# Editing a minibinder against a Bet v I/Major latex protein domain

The target is a Bet v I/Major latex protein domain-containing protein from leotiomyceta.

Target sequence: MAQDHLEEYVCVTREINAPIAGVWGMIAGFGAEKAWYPGCLSLSVEGFDIGSIRTFEYEYPEGEHKGERYTFSEEMTEVDAANHSMTFRVRRPDYPDVIAYGTTVLDSLGPNKMQFRWLANGSPLPDAYMANLRKDLAFRFNQLIDVIAAVVESK

Starting binder sequence: MFTEEQKELIREVIEKTKEEGAIVDNPEIVAANLVIDGKSQEVKDLFAENKEEFLEVVEEIIKSFS

The predicted pose of the binder on its target:
Amino acid sequence: MAQDHLEEYVCVTREINAPIAGVWGMIAGFGAEKAWYPGCLSLSVEGFDIGSIRTFEYEYPEGEHKGERYTFSEEMTEVDAANHSMTFRVRRPDYPDVIAYGTTVLDSLGPNKMQFRWLANGSPLPDAYMANLRKDLAFRFNQLIDVIAAVVESK
Amino acid sequence: MFTEEQKELIREVIEKTKEEGAIVDNPEIVAANLVIDGKSQEVKDLFAENKEEFLEVVEEIIKSFS
Repeated sequence: MAQDHLEEYVCVTREINAPIAGVWGMIAGFGAEKAWYPGCLSLSVEGFDIGSIRTFEYEYPEGEHKGERYTFSEEMTEVDAANHSMTFRVRRPDYPDVIAYGTTVLDSLGPNKMQFRWLANGSPLPDAYMANLRKDLAFRFNQLIDVIAAVVESK
Repeated sequence: MFTEEQKELIREVIEKTKEEGAIVDNPEIVAANLVIDGKSQEVKDLFAENKEEFLEVVEEIIKSFS
């Protein structure tokens, strides 16, 4: 199986000054990303719960790649609502042989504070490409968490 | 059409998540989370039965909080 050697791409860890339920209640379900996910130009969702697939038309909203567009999908492969974790398989049609996963893990640090970890792992890639991927993913995950934090902390 | 009992069930789940600190101001986000959260199989089944009506009910409930 091509999945037997996955490499860590990134692990972004952030703290948010809000209840964990506020963050989980924003990100856990598939289908609402048009309302909050920066760069989401359009979204379609097939199914619900484990096995559901969200498909994005995405445009980089800022940064080095601002204005570049691509399509990707994410299949919900695992969810543990009691422990606030979710794993999704990421696919790009233009890179069909690349295996990639994203995982979000939320931990409570108190009634109004939580830790957000966003992990990515996948197929080994050439070193130069891997370096650019790690930089791009770190920028993107931090941007996504910035938006999430702005929403939940303003409440 | 969902019954009043079914709508009350949806309301009870939303109210519980609100008490836990969830933000309940966007109907699409709230509805999507209710399905994944796994707190009620009955609520998940209502979503599967009629997504459009489910979203309308969630929106009505959220508006009633203001």

Every structure and every shift in binding described here comes from computation, not experiment.

## E to V at position 20

This variant is predicted to lose much of the starting design's affinity. The binder's E20, in helix 1, only grazes target P19 and A21, yet with valine there the binder cannot be placed reliably. Valine's branched side chain suits helices poorly, which may contribute. The starting sequence remains the working design.

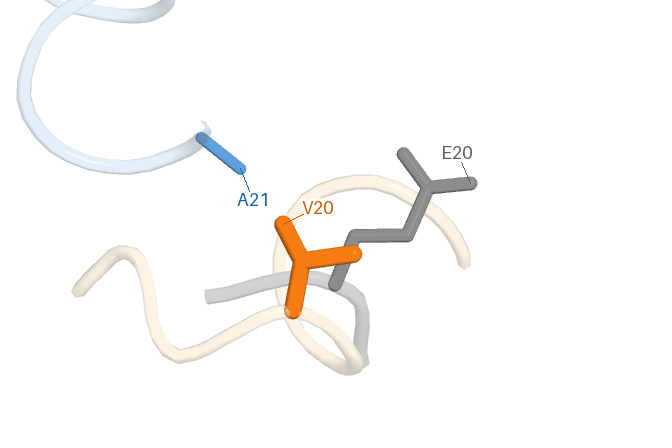
E to V at position 20, laid onto the earlier design's pose, with the old side chain gray, the new one orange and target A21 blue. Each close-up shows one of several predicted models, with close polar atoms joined by dashes; some don't hold up in repeat predictions, and the text doesn't count them.

## D to N at position 37

For the binder carrying this edit, the modelled association is strongly disfavored relative to the working design. D37, in binder helix 2, lightly brushes target W24 and A81. Asparagine keeps the size and removes the charge, but yields no dependable binding arrangement. The faint original contacts don't explain such a loss, and the edit is dropped.

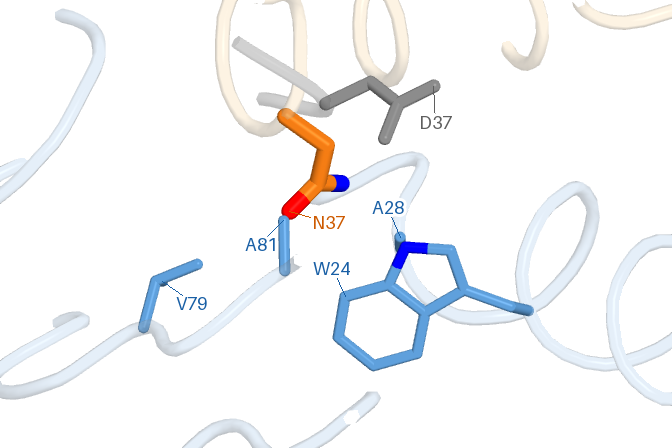
D to N at position 37, with target W24, A28, V79 and A81.

## A to G at position 32

Swapping in glycine is expected to make a stronger binder. The binder's A32 rests against target G29, whereas glycine only skims target A28, G29 and F30. Binder N33 also loses its hydrogen bond to the backbone of target W24. Removing the methyl group may let helix 2 sit more comfortably against this target loop. The variant becomes the working design.

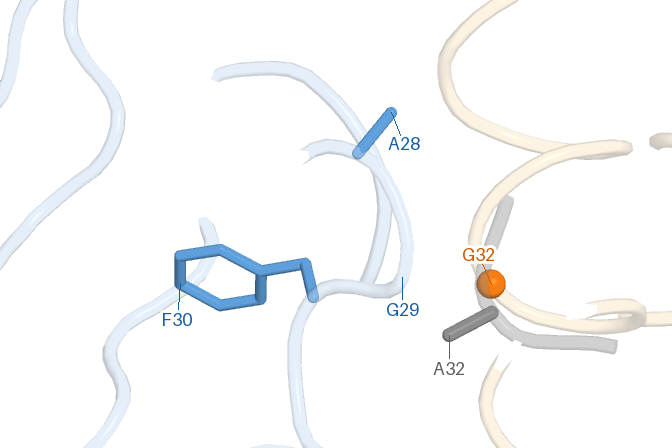
A to G at position 32, with target A28, G29 and F30.

## N to Y at position 33

In this variant, the binder's predicted hold is essentially unchanged. N33, in binder helix 2, lies against target G25 and A28. Tyrosine keeps both contacts and also reaches target W24, but the extra contact brings no apparent benefit. The working design keeps N33.

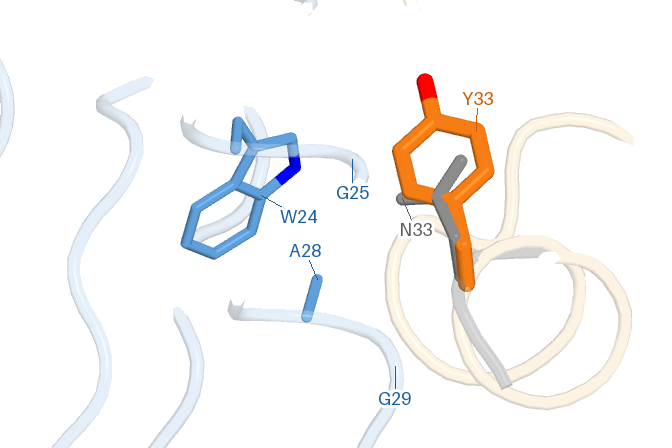
N to Y at position 33, with target W24, G25, A28 and G29.

## I to L at position 36

The leucine variant is predicted to lose affinity. In the working design, I36 of helix 2 nestles into a hydrophobic patch formed by target A28, F30, M76 and V79. Leucine loses the F30 contact, and a hydrogen bond that binder D37 now makes to target W24 disappears too. The two side chains are the same size, so the patch seems to prefer isoleucine's branching. I36 stays.

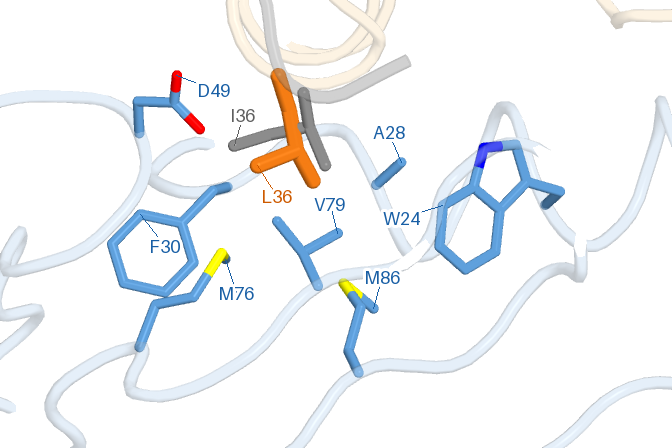
I to L at position 36, with target residues including A28, F30, M76 and V79.

## I to M at position 29

With methionine here, the computed association is favored over the working design. The binder's I29, in helix 2, touches target M26 and A32. Methionine retains only M26, while binder N33 gains a backbone-to-backbone hydrogen bond with target A28. A flexible, unbranched side chain may let the helix settle into a better position. This edit is carried forward alongside G32.

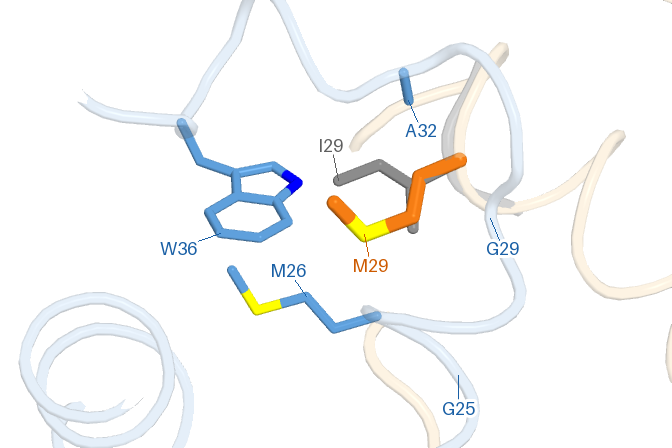
I to M at position 29, with target residues including M26 and A32.

## E to D at position 20

Aspartate is expected to leave the design an equally good binder. Like the binder's glutamate, it makes only glancing contact with target P19 and A21. Shortening the side chain while keeping its charge appears harmless at this edge of the interface. The working design retains E20.

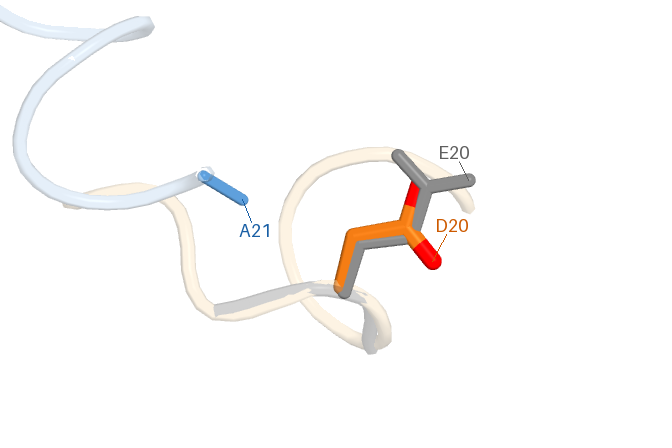
E to D at position 20, with target A21.

## E to Y at position 20

In the tyrosine variant, the modelled hold on the target is far weaker. Binder E20 sits at the fringe of target P19 and A21, and replacing it leaves no trustworthy complex to inspect. A bulky aromatic ring may be hard to accommodate here. The edit is set aside.

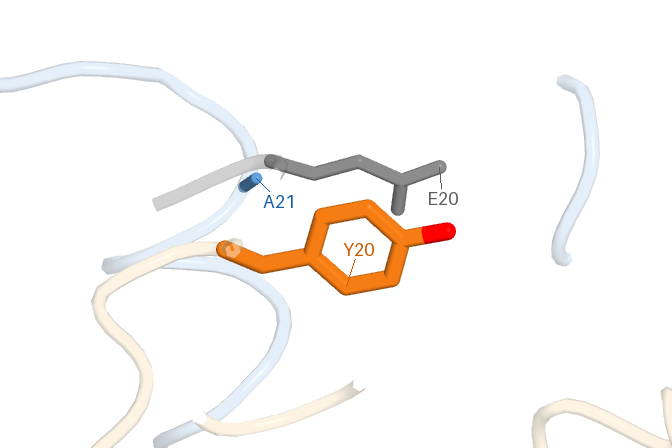
E to Y at position 20, with target A21.

## F to L at position 47

This variant is predicted to give up affinity. F47, in binder helix 3, leans on F48 in a target loop, and leucine still reaches that residue. The smaller aliphatic side chain probably matches the target's ring less well than another ring does. F47 stays.

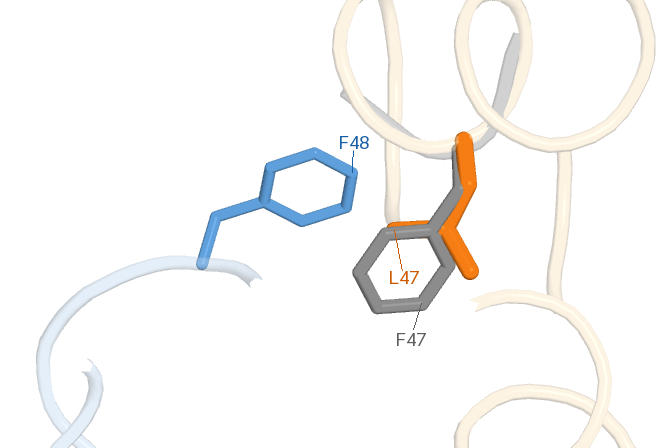
F to L at position 47, with target F48.

## D to S at position 37

For the binder carrying serine, the predicted association is strongly favored over the working design. Both D37 and S37 of the binder hydrogen-bond to target W24, so the bond's presence doesn't explain the gain. Serine may make it with less crowding. Charge removal alone is a doubtful explanation, since neutral asparagine fares badly, although in the starting sequence. S37 joins M29 and G32 in the working design.

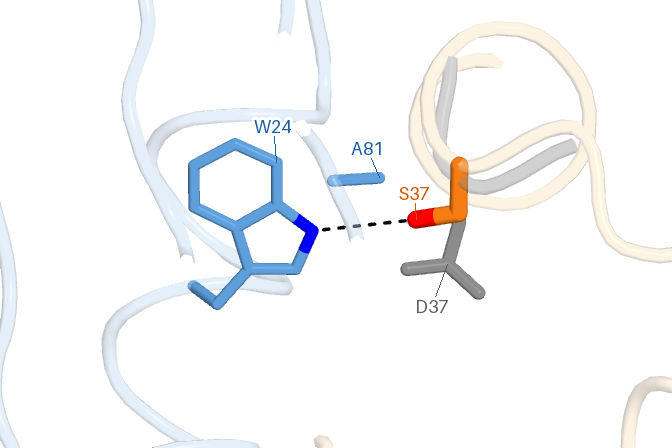
D to S at position 37, with target W24 and A81.

## I to Y at position 36

Swapping in tyrosine is expected to make a much weaker binder. Binder Y36 keeps isoleucine's contacts with target A28 and M76 but loses F30 and V79. It now touches target D49 and hydrogen-bonds to that residue's backbone, while its own backbone bonds to target W24. Binder K44 also picks up target F48.

Meanwhile, binder N33 loses both its packing and its backbone bond with target A28, and binder S37 loses its bond to target W24. The large ring seems to disturb the seating of helix 2 at a cost the new contacts cannot repay. I36 is retained.

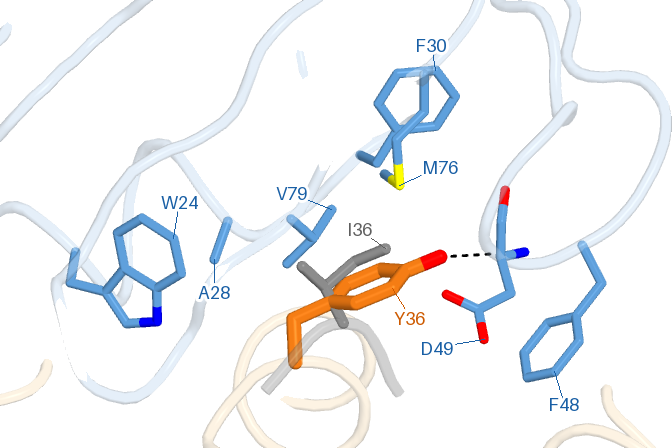
I to Y at position 36, with target residues including W24, A28, F30, D49, M76 and V79.

## E to A at position 20

In the alanine variant, the computed hold is about the same. Alanine grazes target P19 and A21 just as the binder's glutamate does, which suggests that this position needs neither a negative charge nor a long side chain. The working design is unchanged.

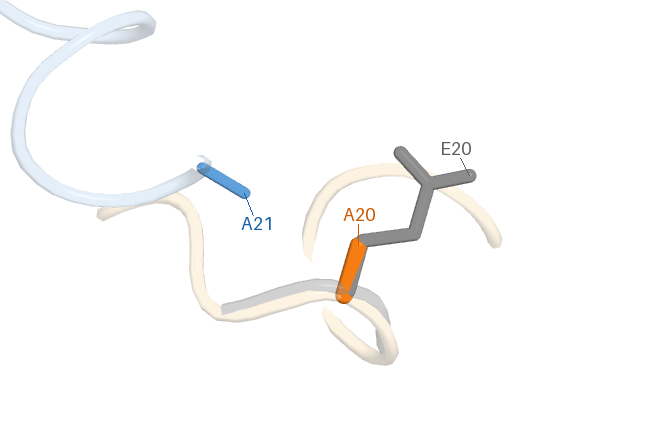
E to A at position 20, with target A21.

## I to S at position 36

The serine variant is predicted to lose a great deal of affinity. Binder S36 still touches target A28 and adds a hydrogen bond to its backbone, but isoleucine's contacts with target F30, M76 and V79 are gone. Binder N33 also loses its packing and backbone bond with target A28. A small polar group likely leaves the hydrophobic patch poorly covered, and I36 stays.

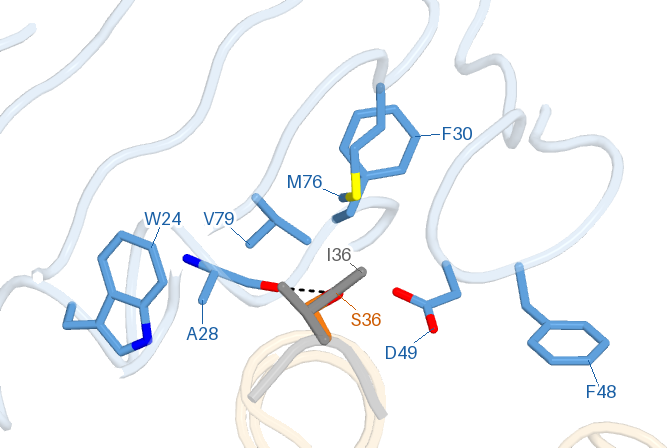
I to S at position 36, with target residues including A28, F30, M76 and V79.

## A to I at position 22

With isoleucine here, the modelled association is heavily disfavored relative to the working design. A22, in a binder loop, only just meets target A21 and G22. Isoleucine presses against target A21 and G25, while the backbone bond between binder N33 and target A28 is lost. The added bulk may prop the binder away from the target helix. The edit is not kept.

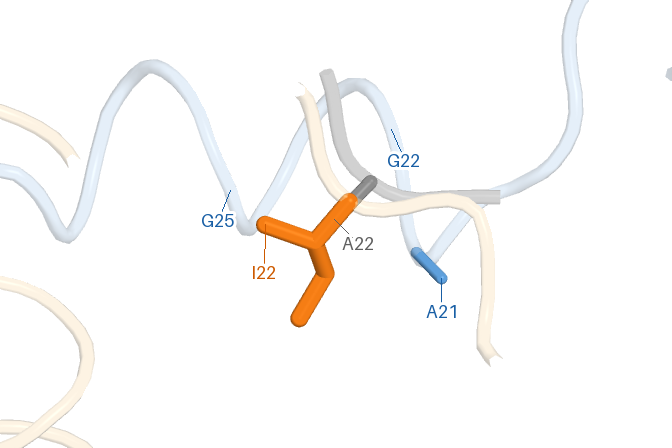
A to I at position 22, with target A21, G22 and G25.

## E to L at position 20

Leucine is expected to leave the design a weaker binder. It brushes target P19 and A21 as the binder's glutamate does, so the contacts don't account for the loss. Across the variants at this position, larger hydrophobic side chains seem unwelcome, while alanine and acidic ones are tolerated. E20 remains.

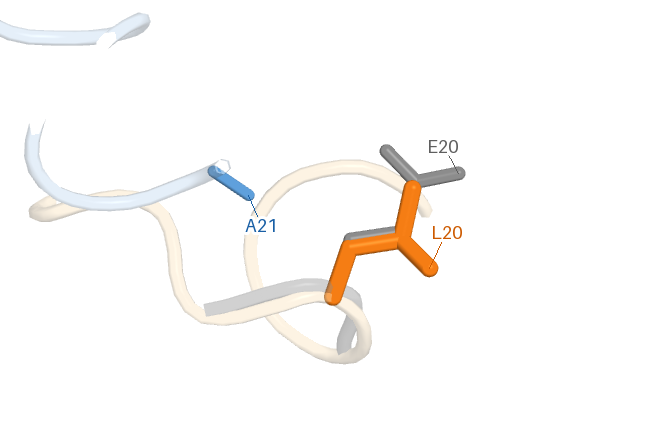
E to L at position 20, with target A21.

## N to Y at position 33, alongside M29 and S37

In this variant, the binder's predicted hold is far weaker. Compared with N33, binder Y33 keeps target G25 and the backbone bond to target A28, but trades packing against A28 for target W24. Binder M29 gains contact with target A32 and binder K44 with target D49, while binder V35 loses target F48.

The same edit is neutral before M29 and S37 are introduced. Either or both may leave less room for the ring, so tolerance in one sequence need not carry over to another. N33 stays.

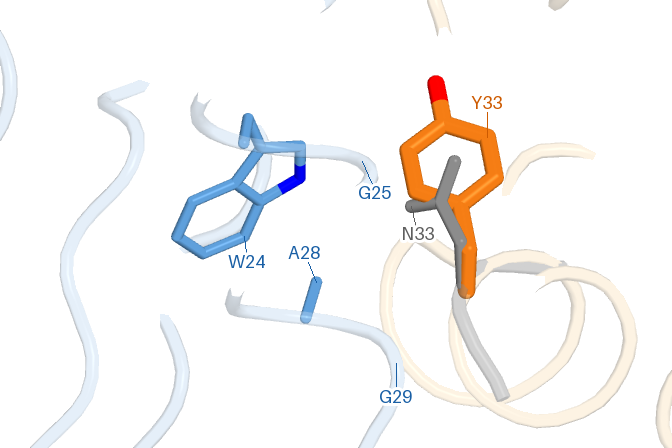
N to Y at position 33, shown with target W24, G25, A28 and G29.

## The final design: M29, G32 and S37

The best design in the series combines I to M at position 29, A to G at position 32 and D to S at position 37. It is predicted to bind far better than the starting design, and its interface is modelled with confidence.

Final binder sequence: MFTEEQKELIREVIEKTKEEGAIVDNPEMVAGNLVISGKSQEVKDLFAENKEEFLEVVEEIIKSFS

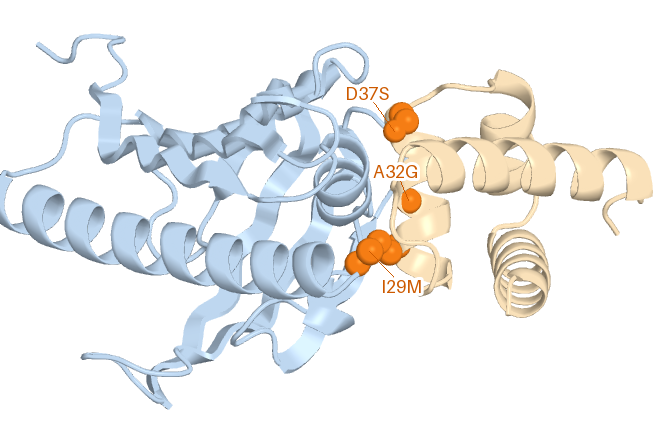
The whole final complex, with the target pale blue, the binder pale orange and the side chains that differ from the start as orange spheres.

## What this target wants from a binder

The predictions favor a closely fitted binder helix 2. Isoleucine at position 36 covers target A28, F30, M76 and V79, and outperforms leucine, tyrosine and serine. Around it, they favor flexible methionine at 29 against target M26, minimal bulk at 32, and a small hydrogen-bonding serine at 37 facing target W24. Compact asparagine suits position 33, beside target G25 and A28.

In binder helix 3, aromatic F47 is preferred to leucine against target F48, which binder V35 and A48 also touch. The final model has salt bridges from binder D25 to target K155 and from binder K44 to target D49, and binder I23 rests on target V152 and K155, though no variant edits those binder residues.

The predictions argue against valine, leucine or tyrosine at binder position 20, isoleucine's bulk at 22, asparagine at 37 in the starting sequence, and tyrosine at 33 in the final one. Against this target, modelled binding appears to benefit more from a side chain that fits than from a larger one that reaches new neighbors.